User: My target is an endonuclease: MTVVRKKFNRALYEAYDTPARDALVGYLETKGHIIVNNEENFNVDVVSQKGGYTYFNEVEVKTAWKGDWPTHWTEIRIPQRKQRLLDKHVDDGKSVLNFYIFRPDFKQAWRIKDTLLTQESLKEAKGRYIQKGEKFFHIPFTQAELIKV

My starting design is a 78-residue minibinder: SEREREDAADMAEGERAQRQKIRVRIEYFAVLARRNASGSGAERAALERRLKALERRLDSLKKQYQEVEERFVARAAQ

In silico complex, binder last:
Amino acid sequence: MTVVRKKFNRALYEAYDTPARDALVGYLETKGHIIVNNEENFNVDVVSQKGGYTYFNEVEVKTAWKGDWPTHWTEIRIPQRKQRLLDKHVDDGKSVLNFYIFRPDFKQAWRIKDTLLTQESLKEAKGRYIQKGEKFFHIPFTQAELIKV
Amino acid sequence: SEREREDAADMAEGERAQRQKIRVRIEYFAVLARRNASGSGAERAALERRLKALERRLDSLKKQYQEVEERFVARAAQ
Repeated sequence: MTVVRKKFNRALYEAYDTPARDALVGYLETKGHIIVNNEENFNVDVVSQKGGYTYFNEVEVKTAWKGDWPTHWTEIRIPQRKQRLLDKHVDDGKSVLNFYIFRPDFKQAWRIKDTLLTQESLKEAKGRYIQKGEKFFHIPFTQAELIKV
Repeated sequence: SEREREDAADMAEGERAQRQKIRVRIEYFAVLARRNASGSGAERAALERRLKALERRLDSLKKQYQEVEERFVARAAQ
């Protein structure tokens, strides 16, 4: 049942993925980044370069985010499966891994540094599309940067 | 097969509903920003009516998506 439901919901992910990546590209370019098209794109959504650094940028969309971020939503959740990116990221002093959690209109996002995704922040969460026992990194929103696209 | 055709039709309908939801959400946030920036009582009231209409449209699209999703899932259980 979960596999069948996930197959159906593929269209949901595709419908949000392209606009979110496009919004991020536009934002990064306004910040002086050059977008790099390379094979490493298989590992993250957008790769960019600025100031001698390479930025690996992963995108998610928070479809429940309506209006301004509610203050009682004290934490931002990033799925445990993103551990893959943390494991592959090499701290060579020239590389940065960031996560961007977009509002569904693609005009705002939280930017979260990879160092905030700690094992201590990993907790179970519940939801219609969340498997029982699935965990998320829980990041206090005060540690993230709100960006406007 | 007939099952394969029905599955494809349901996935296409679901995708169409989601694309429409994205368009409506983009308008919703644009109208919200206008309402929040307005100092005119009449303009604010008109924008609030528009926001309520967009909310009803989003709810309708959510229900449409859920009905198709459940139909797709139920067929797989046959």

How does it sit?

Advisor: Two helices lie against the target. On the first, Ile22 rests against target Ala15, Tyr16 and Phe106, while Phe29 nestles among the loops carrying target Lys66 and Arg103. On the second, Tyr65, Val68 and Phe72 gather around target Phe8, and Glu69 and Glu70 pair with target Arg5 and Arg128. All structures and outcomes here are computed predictions, not assay results.

User: Up, down or flat: how does aspartate in place of Ala33 affect binding?

Advisor: Predicted binding goes up sharply. Alanine has no steady partner, whereas aspartate forms a salt bridge with target Arg103, apparently outweighing repulsion from nearby target Asp105. Binder Arg35 also pairs with target Asp68. This mutant becomes the parent, the design that further changes build on.

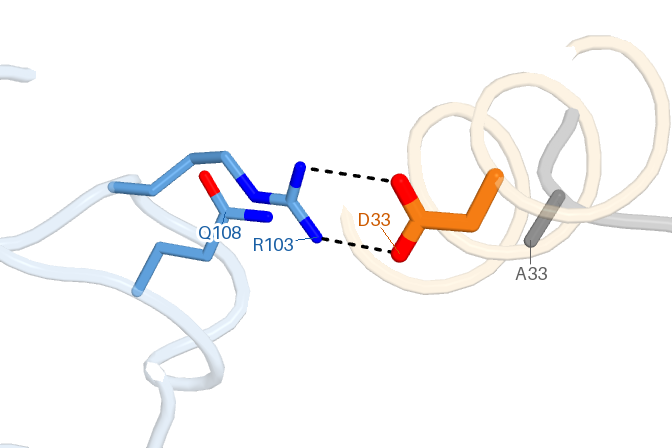
Aspartate in place of Ala33 near target Arg103 and Gln108, with the old side chain gray, the new orange and target residues blue. Dashes in these pictures mark polar contacts in a single prediction; the text counts only contacts that most of the models share.

User: Does arginine in place of Tyr28 bind better or worse than the parent?

Advisor: Worse, by prediction, so the parent stays. A hydrogen bond to the target backbone moves from Gly67 to Lys66, and binder Arg35 and Asn36 lose hold of target Asp68, which may account for the cost.

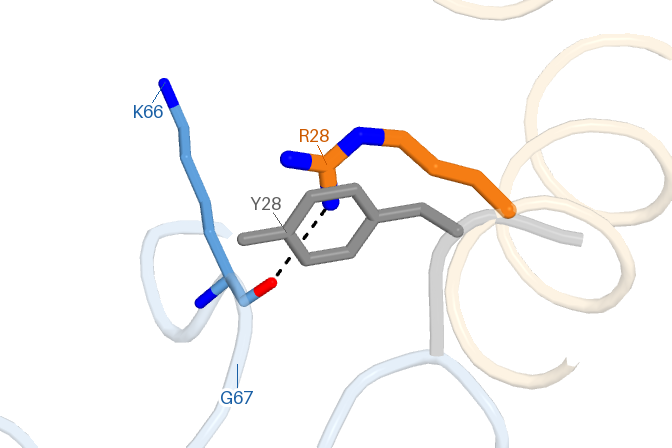
Arginine in place of Tyr28, beside target Lys66 and Gly67.

User: Does tyrosine in place of Leu32 affect binding?

Advisor: It seems to: modelled binding weakens. Tyrosine keeps leucine's contact with target Gly67 and hydrogen-bonds to the backbone of target Asp68, but binder Arg35 and Asn36 again lose that aspartate. The larger ring may crowd them out. Leucine stays.

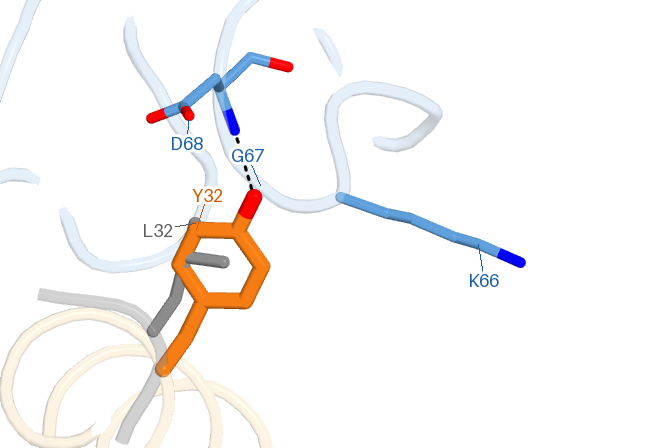
Tyrosine in place of Leu32, beside target Lys66, Gly67 and Asp68.

User: What is the expected effect of phenylalanine in place of Tyr65?

Advisor: Essentially none is expected. Removing the hydroxyl gives up a hydrogen bond to target Asn9, while the ring stays on target Phe8 and also meets Leu12. That bond looks dispensable. The parent is unchanged.

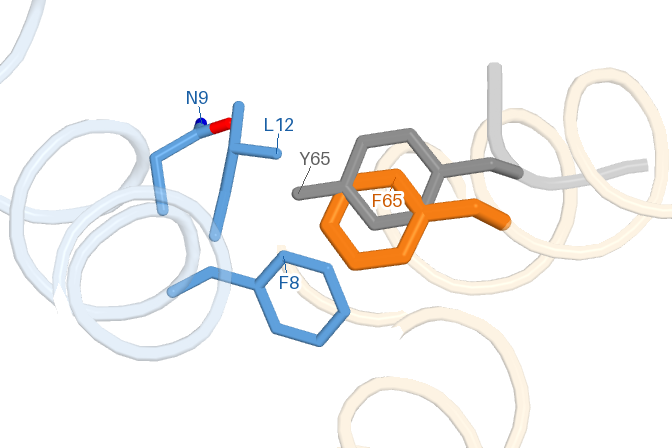
Phenylalanine in place of Tyr65, with target Phe8, Asn9 and Leu12.

User: Weaker or stronger: phenylalanine in place of both Glu15 and Tyr28, methionine in place of Ile22 and tyrosine in place of Phe29?

Advisor: Much weaker, as predicted, and the parent stands. There, Ile22 touches target Ala15 and Tyr16, while Tyr28 and Phe29 engage the target's loops. The mutant cannot be placed reliably, so contacts don't explain the loss, and no single change can be blamed.

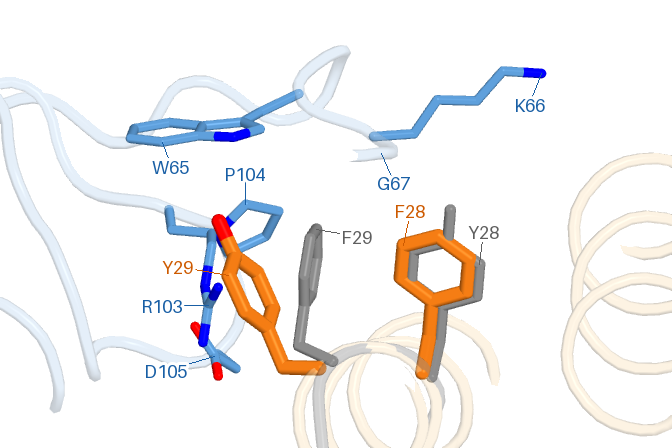
Tyrosine in place of Phe29 and phenylalanine in place of Tyr28, overlaid on the parent's pose near target Lys66, Gly67 and Arg103.

User: Up, down or flat with glutamine in place of Glu69?

Advisor: Down, in the prediction. Glutamine still lies against target Arg5 and Phe8 and hydrogen-bonds to Asn9, but the salt bridge to Arg5 becomes an ordinary hydrogen bond. The charge itself seems to matter, and glutamate stays.

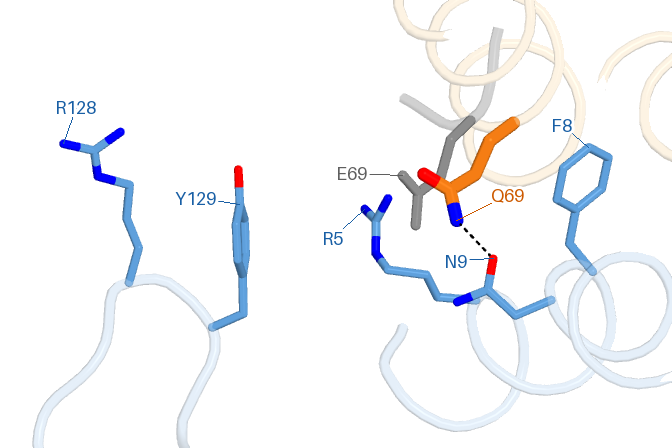
Glutamine in place of Glu69, among target Arg5, Phe8, Asn9 and Arg128.

User: Is glutamine in place of Phe72 better or worse than the parent?

Advisor: Far worse in computed binding, so it is dropped. Phenylalanine covers target Val4 and Phe8, and the mutant has no dependable docked position. A polar amide probably suits that greasy patch poorly.

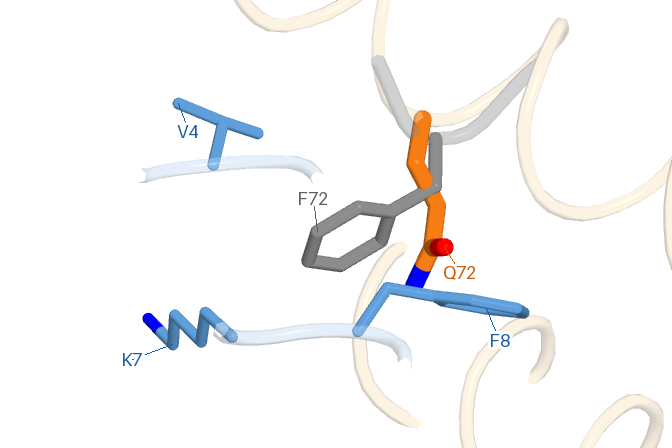
Glutamine in place of Phe72, overlaid on the parent's pose by target Val4, Lys7 and Phe8.

User: Does isoleucine in place of Tyr65 make a difference?

Advisor: It seems to: predicted binding improves, making this the new parent. The side chain leaves target Phe8 and Asn9 for Leu12. Binder Met11 now reaches target Ala11, and binder Gln18 bonds to the backbone of target Leu12. Phenylalanine also touches Leu12 without benefit, so perhaps the smaller side chain lets the helices settle differently.

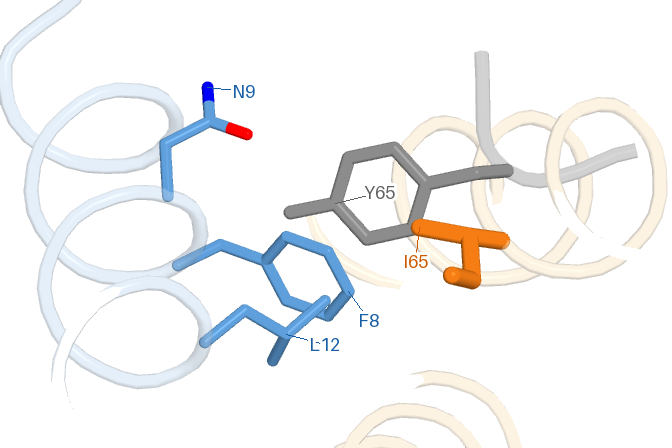
Isoleucine in place of Tyr65, with target Phe8, Asn9 and Leu12.

User: What should I expect from leucine in place of Glu15, tyrosine in place of Ile22, lysine in place of Ile26 and isoleucine in place of Ala76?

Advisor: They are expected to diminish binding greatly, and none is kept. In the parent, Ile22 sits against target Ala15, Tyr16 and Phe106, Ile26 against target Asp105, and Ala76 against target Val4. Added bulk might not fit, but without a trustworthy model of this combination the cause is unresolved.

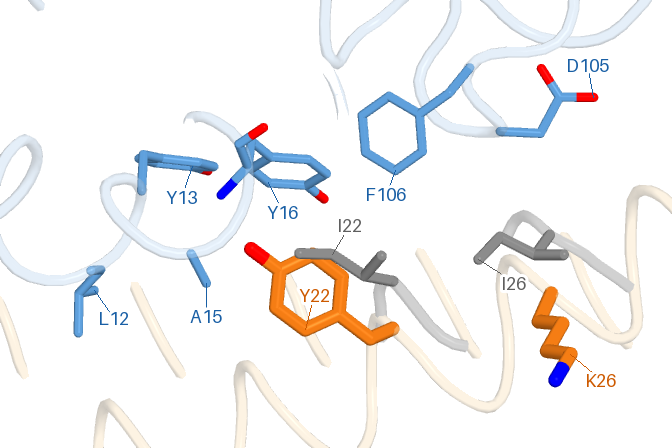
Tyrosine in place of Ile22 and lysine in place of Ile26, near target Ala15, Tyr16, Asp105 and Phe106.

User: Weaker or stronger with valine in place of Phe72?

Advisor: Weaker, as modelled. Valine keeps target Phe8 but loses Val4, and binder Arg25 loses its hydrogen bond to target Tyr16. Though hydrophobic, valine looks too short to span the patch. Phenylalanine stays.

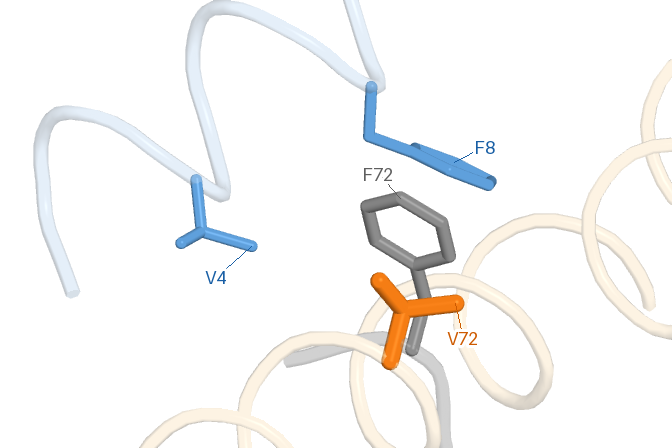
Valine in place of Phe72, facing target Val4 and Phe8.

User: Up, down or flat with serine in place of Glu55?

Advisor: Flat, by prediction. Neither side chain touches the target consistently from this part of the second helix, so the parent carries on.

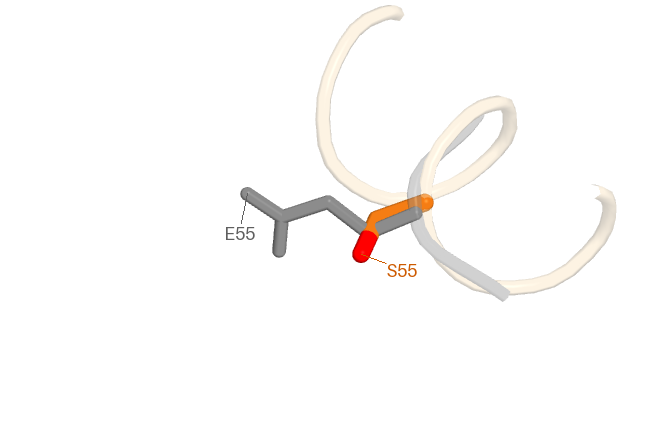
Serine in place of Glu55, with no target residue near enough to draw.

User: Does alanine in place of Phe72 leave binding better or worse?

Advisor: Far worse, the prediction says, and the parent remains. No convincing complex emerges. Presumably a methyl group cannot cover target Val4 and Phe8 as the ring does, consistent with the milder loss for valine.

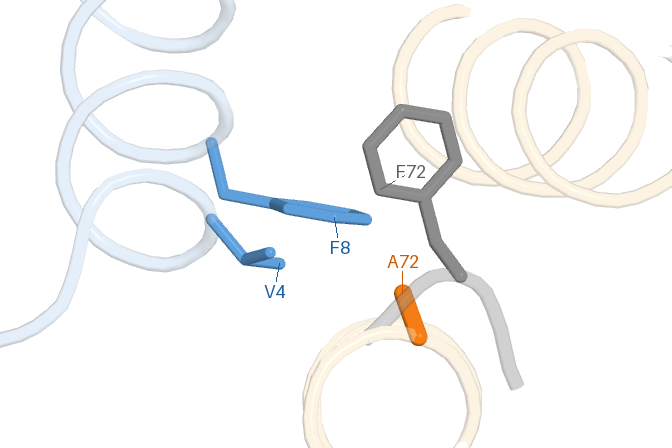
Alanine in place of Phe72, facing target Val4 and Phe8.

User: Does tryptophan in place of Glu69 affect binding?

Advisor: It seems to: computed binding weakens greatly. The mutant's placement is uncertain, but tryptophan cannot make glutamate's salt bridge to target Arg5, and its bulk may be why it fares so poorly. Glutamate is retained.

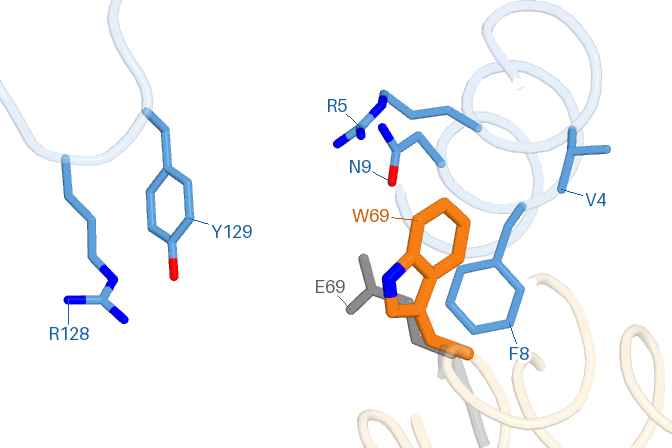
Tryptophan in place of Glu69, near target Arg5, Phe8, Arg128 and Tyr129.

User: What is the expected effect of leucine in place of Glu15, methionine in place of Gln18, aspartate in place of Arg25 and threonine in place of Val68?

Advisor: They are expected to enhance binding, and this mutant becomes the parent. Leu15 rests on target Leu12, which glutamate only grazes. Met18 trades a backbone hydrogen bond for broader contact across target Leu12, Tyr13 and Tyr16. Asp25 keeps arginine's bond to target Tyr16, while binder Lys21 joins it there and takes over the bond to the backbone of target Thr63. Thr68, like valine, touches target Phe8, though binder Ile65 leaves target Leu12. Better nonpolar coverage is a plausible reason, but no change is isolated.

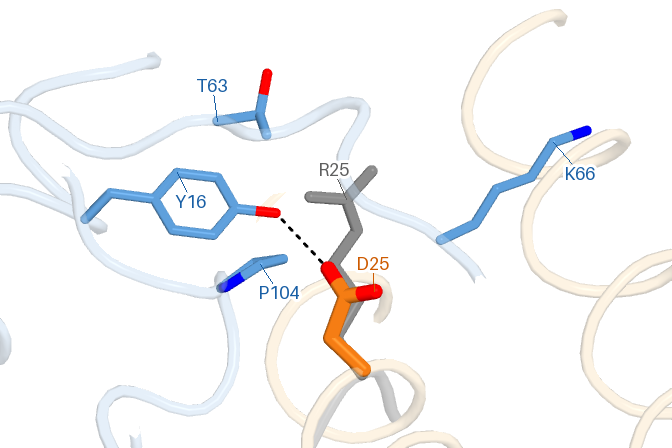
Aspartate in place of Arg25, with target Tyr16, Thr63, Lys66 and Pro104.

User: Weaker or stronger with aspartate in place of Gln66?

Advisor: Neither, as predicted. Contact with target Arg128 gives way to a hydrogen bond with target Tyr129, and binder Glu69 picks up target Asn9. The exchange looks even, and the parent stays.

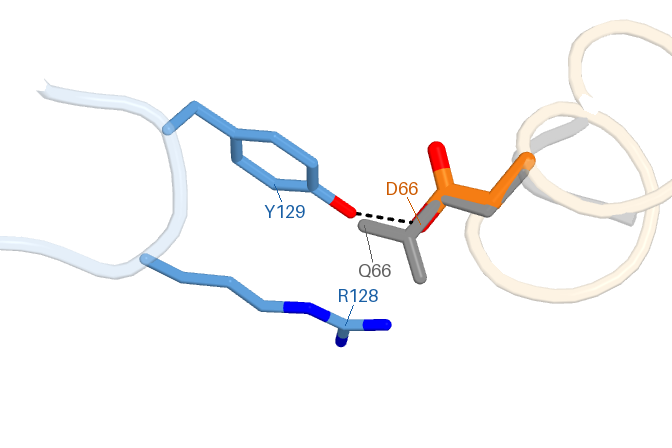
Aspartate in place of Gln66, beside target Arg128 and Tyr129.

User: Up, down or flat with alanine in place of Asp25?

Advisor: Flat in the model, so aspartate stays. Alanine loses the hydrogen bond to target Tyr16 and only brushes Pro104 and Asp105, and binder Lys21 loses both its bonds to the target. This network apparently adds little, so aspartate's own contacts probably don't explain the parent's gain.

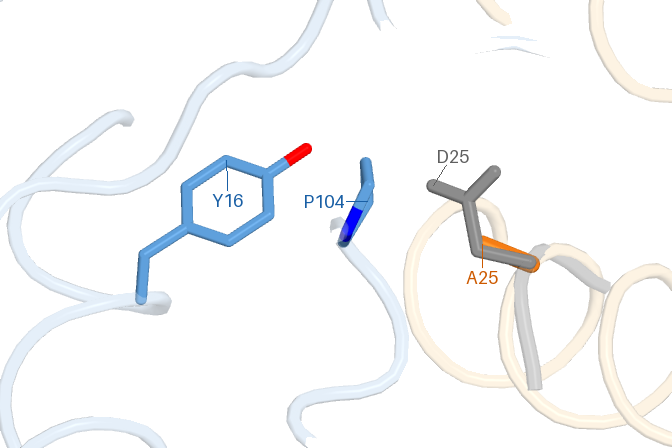
Alanine in place of Asp25, near target Tyr16 and Pro104.

User: Which design comes out best overall?

Advisor: The current parent: SEREREDAADMAEGLRAMRQKIRVDIEYFAVLDRRNASGSGAERAALERRLKALERRLDSLKKQIQETEERFVARAAQ

It carries Leu15, Met18, Asp25, Asp33, Ile65 and Thr68, and is predicted to bind far better than the start, with a confidently modelled interface.

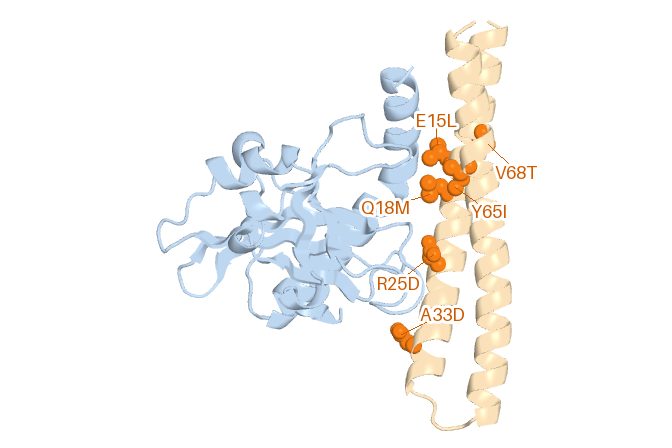
The whole final complex, target pale blue and binder pale orange, with side chains that differ from the start as orange spheres.

User: What does this target want from a binder?

Advisor: The predictions favor acidic side chains at binder positions 33 and 69, facing target Arg103 and Arg5, and a large hydrophobic ring at 72, across target Val4 and Phe8. They prefer isoleucine to either aromatic at binder position 65. Nonpolar side chains at 15 and 18 appear to suit target Leu12 and its neighbors, though that evidence comes from combined changes. Binder positions 25, 55 and 66 show some tolerance.

The predictions disfavor shrinking binder Phe72 or making it polar, removing Glu69's charge, and changes at 28 or 32 that disturb the hold on target Asp68. Both combinations replacing binder Ile22 fare badly, which warrants caution without identifying the cause.